Interviewer: What is the target, and where does the binder sit?

Designer: It is a bacterial GIY-YIG domain-containing protein. The binder, an antibody Fv, covers two strands, the turn between them and a nearby tryptophan-bearing loop. All structures and outcomes here come from computation, not measurement.

Interviewer: The target sequence is: MAKRNIYKYDFKLGNKILHSGITNDMERREKEHQIGWPSGHIVQVGNRTTRKAAEDWEDSKHKTITPKQK

The starting heavy chain (HC) and light chain (LC) are: VH: EVQLVQSGAEVKKPGESLKISCKGSGYTFSLGFTGWVRQMPGKGLEWMGDILPLFSRIYYSEKFKVQVTISADKSISTAYLQWSSLKASDTAMYYCARDAGAYKVGLFYWGQGTLVTVSS VL: DIVMTQTPLSLSVTPGQPASISCRSSQSLLHSDGINYLHWYLQKPGQSPQLLIYEASNRAEGVPDRFSGSGSGTDFTLKISRVEAEDVGVYYCMQSIGNPYTFGQGTKVEIK

The two are predicted to dock like this:
């Protein structure tokens, strides 16, 4: 069964988007990003979805920036 | 001890290309936005755009989006502003400026400026 | 674009007297994080801009305490309690909540 447990998010400093990604744990992901940006915060984009739908969304966000890494 | 050191003044003719640079030191270059601000002779300040090198995230002011290219080279902590074909109206002082790194957005630290003169 | 409107555009001040500069934005600069993304800069003659006040009311490092910022939302004020000769130049407000960042027109401060 395809679970709907994946969050789509923007990681922001103020209103500036630093990165867009997906996670199954928003709090853990926020803390990971905050190692580099202590004042940054994570903002959910839309509702939770399946991993495939989230991955498709993530790919669309990265097409014109940089291939996913790190 | 944050420092932003810009490349020297340029005198160019219309139609020529140009790439000016901004080298940062005293901070982690890849984790902060470095931006560009134009000041035309006798005029105010205009933000042109910026770049966050770690994620290659670039913001442009719509006014400048098709006129310039913003880029960076993380290996030498340097941001760039470039034109493919200069116009006389590009004559201005160009400042680079950066945020407070990982903490705050804004233009916290400024370079000394690069004067670009484009004359026919 | 968020329009930043400064008043006055020019200010001539007797040394030792106070000065006040207003900055009004076309949209609120107050973010849901409780921060006003409004900053003040001084550009002295022949120099790069330098940060004076960040996030409406915080003095940048090395800025004398005669400079203060106040306001929230759309209305902001920079005050100089006693203007000195070294304070001459053009003062700008700038917002960093939107894209693009935008500056006010500048306020030229001179000593009479």
């Amino acid at each position: 069964m395809a679970k709907r447990n994946i969050y789509k998010y923007d990681f922001k400093l103020g209103n500036k988007i630093l990165h867009s990604g997906i996670t199954n744990d928003m709090e853990r992901r926020e803390k990971e990003h905050q190692i580099g940006w202590p004042s940054g915060h994570i903002v959910q984009v839309g509702n939770r979805t399946t991993r495939k739908a989230a991955e498709d969304w993530e790919d669309s966000k990265h097409k014109t920036i940089t291939p996913k890494q790190k | 001890e944050v420092q932003l050191v810009q490349s020297g003044a340029e005198v160019k003719k219309p139609g020529e290309s140009l790439k000016i640079s901004c080298k940062g030191s005293g901070y982690t270059f890849s984790l902060g936005f470095t931006g560009w601000v134009r000041q035309m002779p006798g005029k105010g300040l205009e933000w042109m755009g910026d770049i966050l090198p770690l994620f290659s995230r670039i913001y442009y002011s719509e006014k400048f989006k098709v006129q310039v290219t913003i880029s960076a080279d993380k290996s030498i902590s340097t941001a760039y502003l470039q034109w493919s074909s200069l116009k006389a109206s590009d004559t201005a002082m160009y400042y680079c400026a950066r945020d407070a790194g990982a903490y705050k957005v804004g233009l916290f630290y400024w370079g000394q400026g690069t004067l670009v003169t484009v004359s026919s | 674009d968020i329009v930043m409107t400064q008043t006055p555009l020019s200010l001539s001040v007797t040394p030792g007297q106070p000065a006040s500069i207003s900055c009004r934005s076309s949209q609120s600069l107050l973010h849901s994080d409780g921060i006003n993304y409004l900053h003040w800069y001084l550009q002295k003659p022949g120099q790069s801009p330098q940060l004076l006040i960040y996030e409406a009311s915080n003095r940048a490092e090395g800025v004398p305490d005669r400079f203060s910022g106040s306001g929230s939302g759309t209305d902001f004020t920079l005050k100089i309690s006693r203007v000195e000769a070294e304070d001459v130049g053009v003062y700008y407000c700038m917002q960093s909540i939107g894209n693009p960042y935008t500056f006010g027109q500048g306020t030229k401060v001179e000593i009479k």

Numbering is sequential along each chain. Take L to I at HC position 52, in CDR-H2, which touches target L18 and W37. Is binding increased, decreased or unchanged?

Designer: Decreased, in the prediction, with no reliable pose. Isoleucine branches closer to the backbone, which may fit this hydrophobic patch less well.

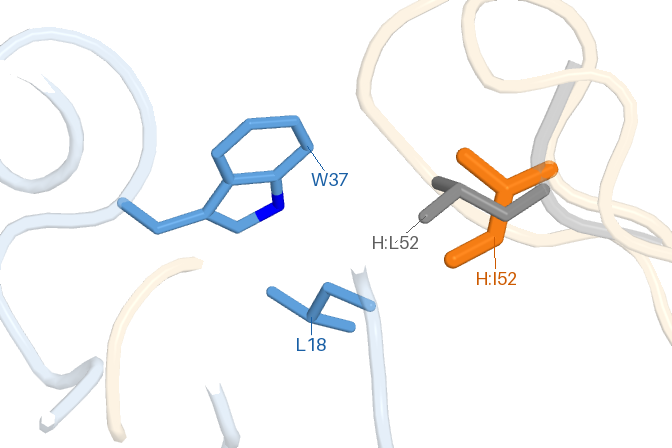
L to I at HC 52, overlaid on the earlier pose, with the old side chain gray, the new orange, and target L18 and W37 blue. Each close-up shows one of several predicted models, with close polar atoms joined by dashes; a bond that most other predictions lack is treated as absent in the text.

Interviewer: With L to F at that position, how does the binder compare with the running best?

Designer: It is predicted to bind worse, again without a dependable pose. Both replacements are hydrophobic, so leucine's shape probably matters.

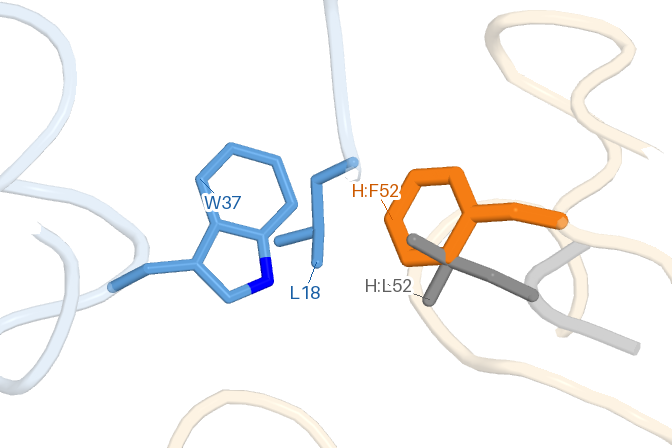
L to F at HC 52, beside target L18 and W37.

Interviewer: HC F33, in CDR-H1, rests against target K16 and L18. Is F to Y an improvement or a regression?

Designer: A predicted regression. The pose is uncertain, but the added hydroxyl may be awkward to bury.

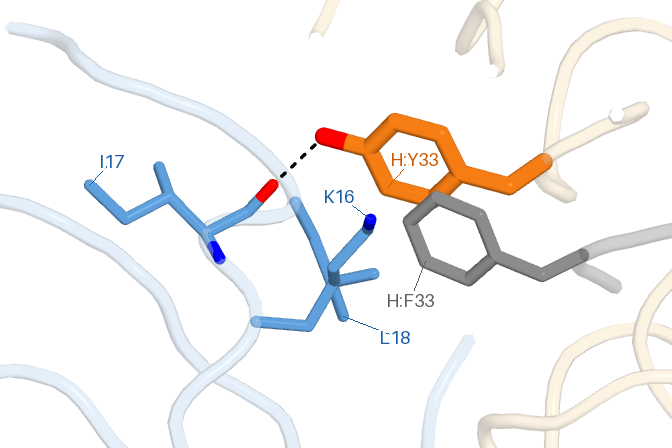
F to Y at HC 33, with target K16, I17 and L18.

Interviewer: HC R57, in CDR-H2, touches target I17 and I65 and hydrogen-bonds to the I17 backbone. How would R to S change the interaction?

Designer: Likely very little, by the prediction, so arginine stays. Serine bonds to the target L18 backbone instead, perhaps compensating, while neighbouring contacts around target W37 rearrange.

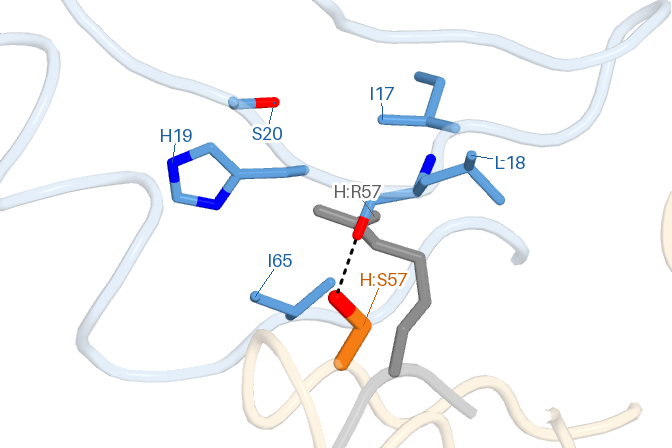
R to S at HC 57, with target I17, L18 and I65.

Interviewer: HC D50 forms a salt bridge with target K16, and HC A102, in CDR-H3, touches target W37. How do you classify D to N at 50 with A to T at 102?

Designer: Predicted binding is greatly decreased, and no clear pose emerges. Losing the charge pair or crowding the tryptophan could each explain it.

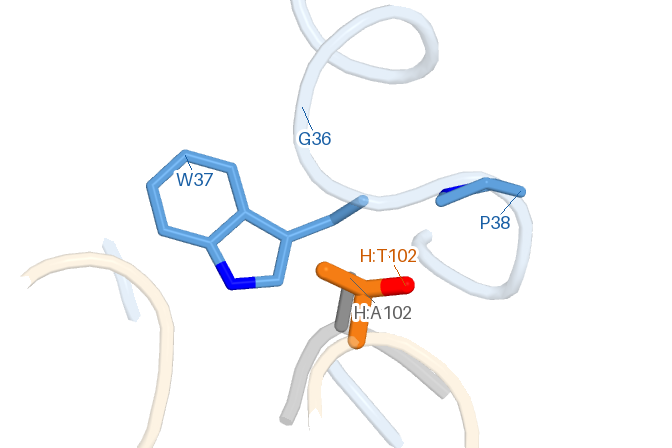
A to T at HC 102, overlaid on the earlier pose near target G36, W37 and P38.

Interviewer: HC V105, in CDR-H3, contacts target L13. How does V to L compare?

Designer: It is predicted to bind better and becomes the running best. Leucine touches both target L13 and K16, so its longer reach probably helps, although LC H31 stops packing against target N15.

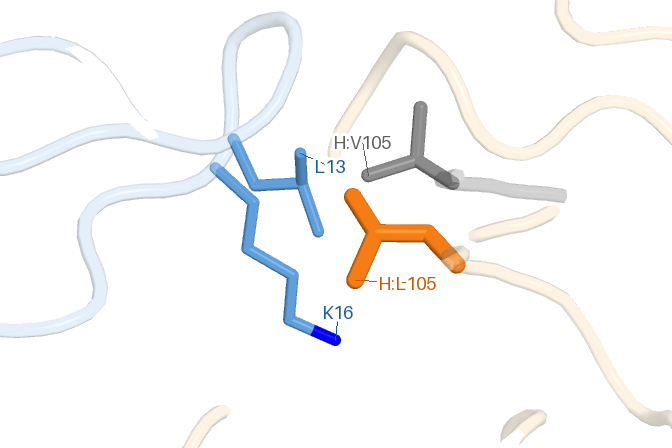
V to L at HC 105, with target L13 and K16.

Interviewer: LC I97, in CDR-L3, now only grazes target N15. Is I to L a step forward or back?

Designer: Neither; it is predicted to perform on par, and isoleucine stays. Leucine lies against target N15, and the HC V68 backbone gains a hydrogen bond to target K68, without evident benefit.

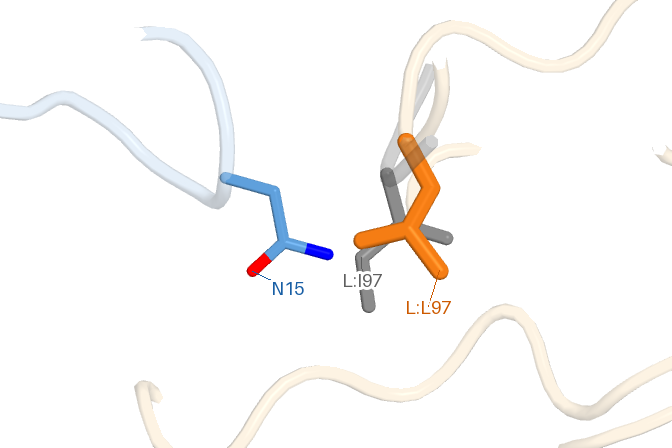
I to L at LC 97, beside target N15.

Interviewer: HC F55, in CDR-H2, contacts target L18, H19 and W37, and HC A102 also meets that tryptophan. What would F to H at 55 with A to L at 102 do?

Designer: They would sharply weaken the modelled interaction, leaving no trustworthy pose. Histidine may be too polar or leucine too bulky; this variant cannot separate them.

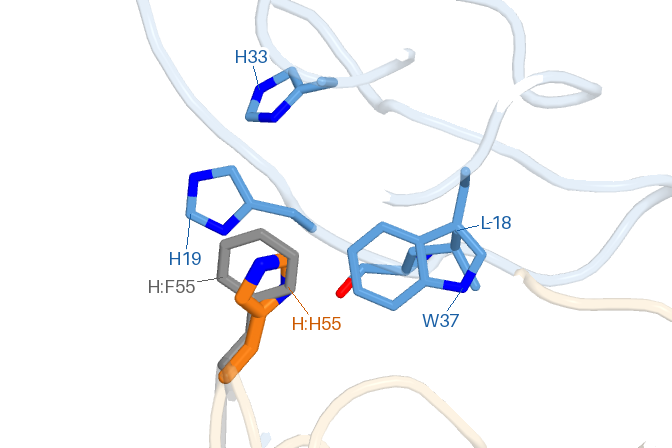
F to H at HC 55, overlaid on the earlier pose near target L18, H19, H33 and W37.

Interviewer: LC Y101, in CDR-L3, lies against target K16 and hydrogen-bonds to it. What is the effect of Y to R?

Designer: A large decrease in predicted binding. The pose is unresolved, but a positive charge beside that lysine would plausibly repel it.

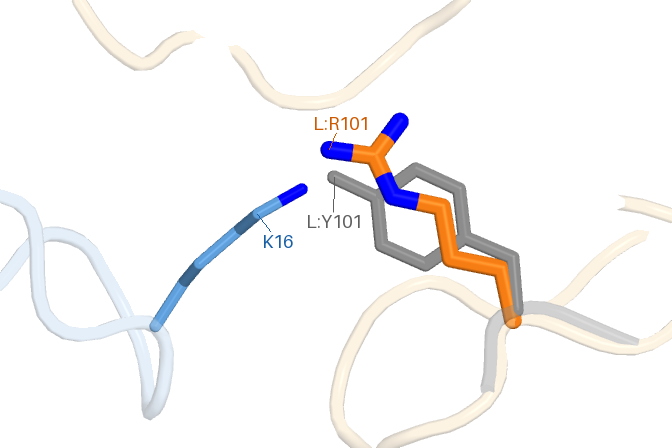
Y to R at LC 101, overlaid on the earlier pose beside target K16.

Interviewer: HC L54, in CDR-H2, touches target W37. Following L to Y, how does the binder compare?

Designer: It is predicted to bind far better and becomes the running best. Tyrosine keeps that contact, and its ring probably suits the flat tryptophan. HC F55 also reaches target H33, while LC H31 trades a hydrogen bond to target N15 for packing.

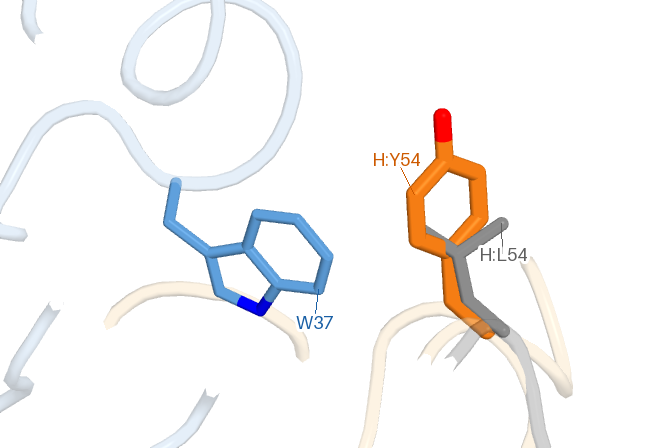
L to Y at HC 54, beside target W37.

Interviewer: HC F55 now contacts target L18, H19, H33 and W37. Is F to D an improvement or a regression?

Designer: A large predicted regression, with no settled pose. A small, charged side chain is probably a poor match for this largely hydrophobic and aromatic surface.

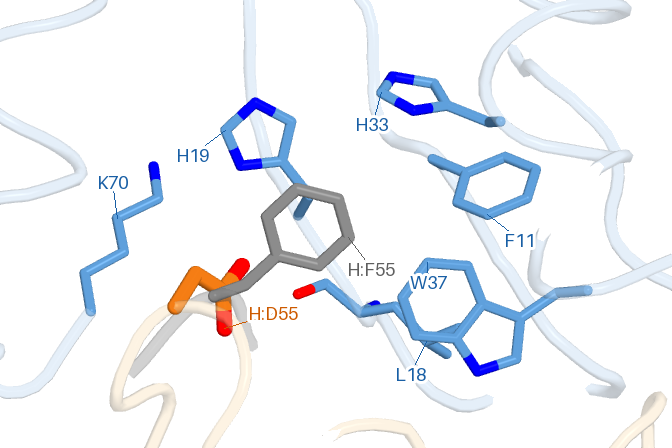
F to D at HC 55, overlaid on the earlier pose near target L18, H19, H33 and W37.

Interviewer: HC A102 touches target W37, and HC L105 touches target L13 and K16. How would A to P at 102, with L back to V at 105, change the interaction?

Designer: They are predicted to strengthen it, and both carry forward. Each position keeps its partners. LC Y37 and the LC S96 backbone gain hydrogen bonds to target N15, while LC H31 and Y37 leave target G14. Proline may stiffen CDR-H3 helpfully, but neither substitution is isolated here.

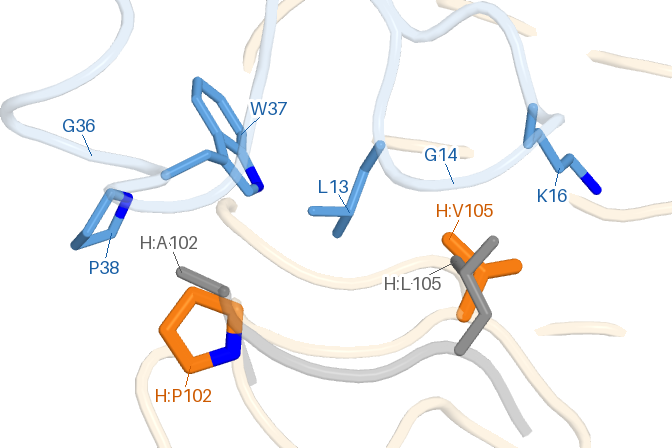
A to P at HC 102 and L to V at HC 105, with target L13, K16 and W37.

Interviewer: HC F33 still meets target K16 and L18. How do you classify F to L?

Designer: Predicted binding is greatly decreased. Leucine keeps target K16 but loses L18, and HC R57 no longer packs against target I17. The ring seems necessary to span this strand.

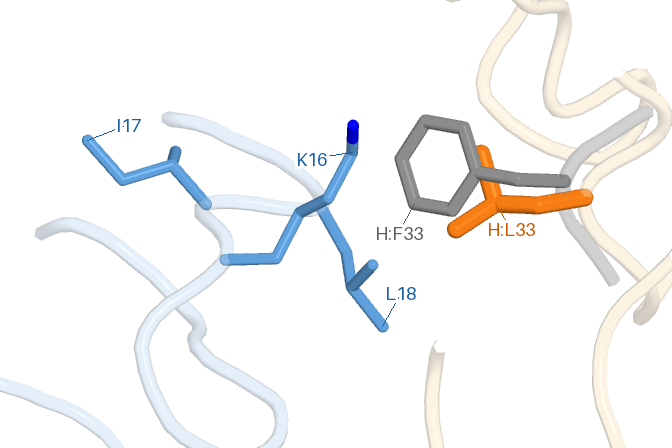
F to L at HC 33, with target K16, I17 and L18.

Interviewer: Back at HC position 52, against target L18 and W37, how does L to K compare?

Designer: It is predicted to bind far worse, with no convincing pose. Burying a charge between those hydrophobic residues is probably costly.

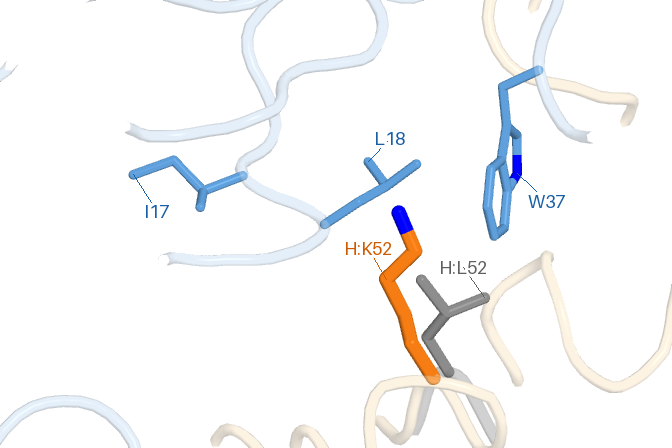
L to K at HC 52, overlaid on the earlier pose near target I17, L18 and W37.

Interviewer: HC R57 now touches target I17, L18 and I65 and hydrogen-bonds to S20. Is R to Q there, with L to P at that same HC position 52, a gain or a loss?

Designer: A large predicted loss, and the binder cannot be placed reliably. Proline may distort CDR-H2 and remove leucine's packing, though glutamine could contribute.

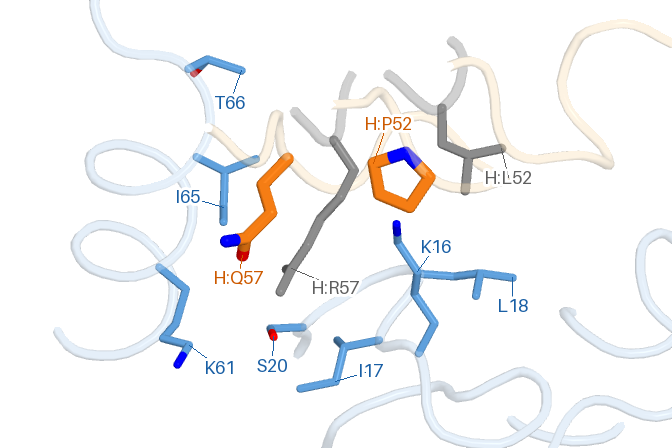
R to Q at HC 57 and L to P at HC 52, overlaid on the earlier pose near target I17, L18, S20 and I65.

Interviewer: LC H31, in CDR-L1, touches target N15. What would H to Y there do alongside R to L at HC position 57?

Designer: Predicted binding would hardly change, so neither is kept. Leucine retains target L18 and I65, while tyrosine keeps target N15 and hydrogen-bonds to K12. Gains and losses may cancel.

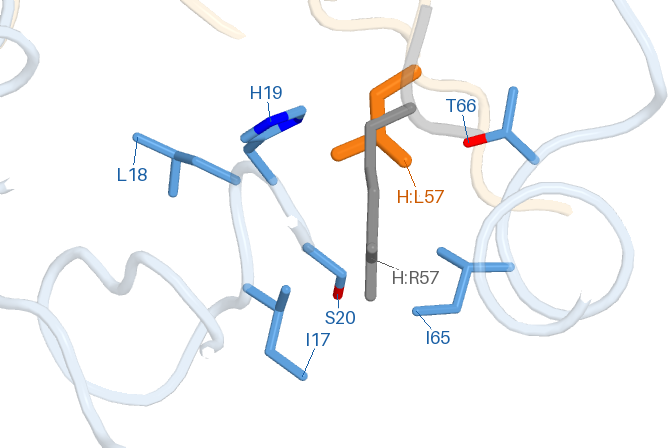
R to L at HC 57, with target I17, L18, S20 and I65.

Interviewer: HC K104, in CDR-H3, just brushes target L13. Does K to N increase binding, decrease it or leave it unchanged?

Designer: It decreases predicted binding. Asparagine makes the same faint contact, so the local picture does not explain it. The effect may be indirect: LC Y37 and S96 lose their hydrogen bonds to target N15, although LC H31 and Y101 gain packing against target G14 and K16, respectively.

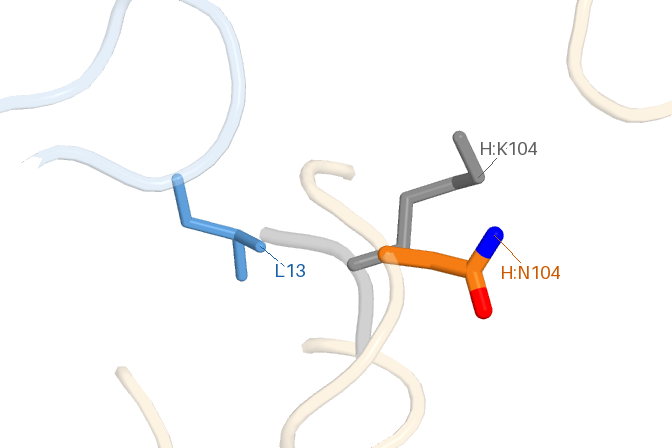
K to N at HC 104, beside target L13.

Interviewer: Which design is best overall?

Designer: The one carrying L to Y at HC position 54 and A to P at HC position 102, with HC 105 back at valine. It is predicted to bind far better than the start, with a confidently modelled interface.

Its sequence is: VH: EVQLVQSGAEVKKPGESLKISCKGSGYTFSLGFTGWVRQMPGKGLEWMGDILPYFSRIYYSEKFKVQVTISADKSISTAYLQWSSLKASDTAMYYCARDAGPYKVGLFYWGQGTLVTVSS VL: DIVMTQTPLSLSVTPGQPASISCRSSQSLLHSDGINYLHWYLQKPGQSPQLLIYEASNRAEGVPDRFSGSGSGTDFTLKISRVEAEDVGVYYCMQSIGNPYTFGQGTKVEIK

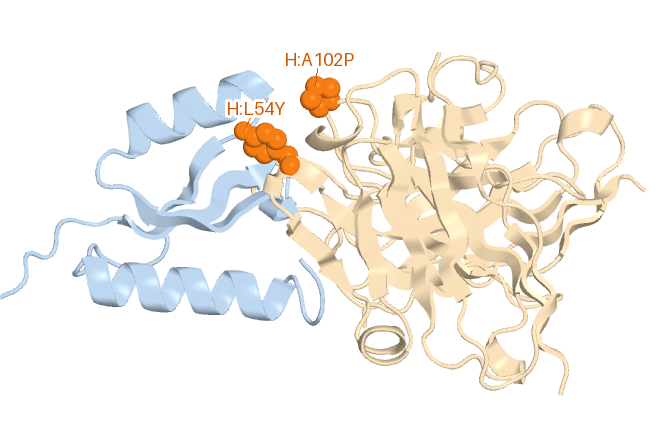
The final complex, with the target pale blue, the binder pale orange and side chains differing from the start as orange spheres.

Interviewer: What does this target want from a binder?

Designer: The predictions favor closely fitted hydrophobic and aromatic side chains around target L18 and W37: phenylalanine at HC 33 and 55, leucine at HC 52 and tyrosine at HC 54, plus proline at HC 102 in combination with valine at HC 105. Around target K16, they favor aspartate at HC 50 and tyrosine at LC 101. They also favor keeping lysine at HC 104, and possibly the LC hydrogen bonds to target N15. HC 57 and LC 97 allow some variation.

They disfavor charge at HC 52 or 55, arginine facing target K16, and even modest changes of shape at HC 33 or 52.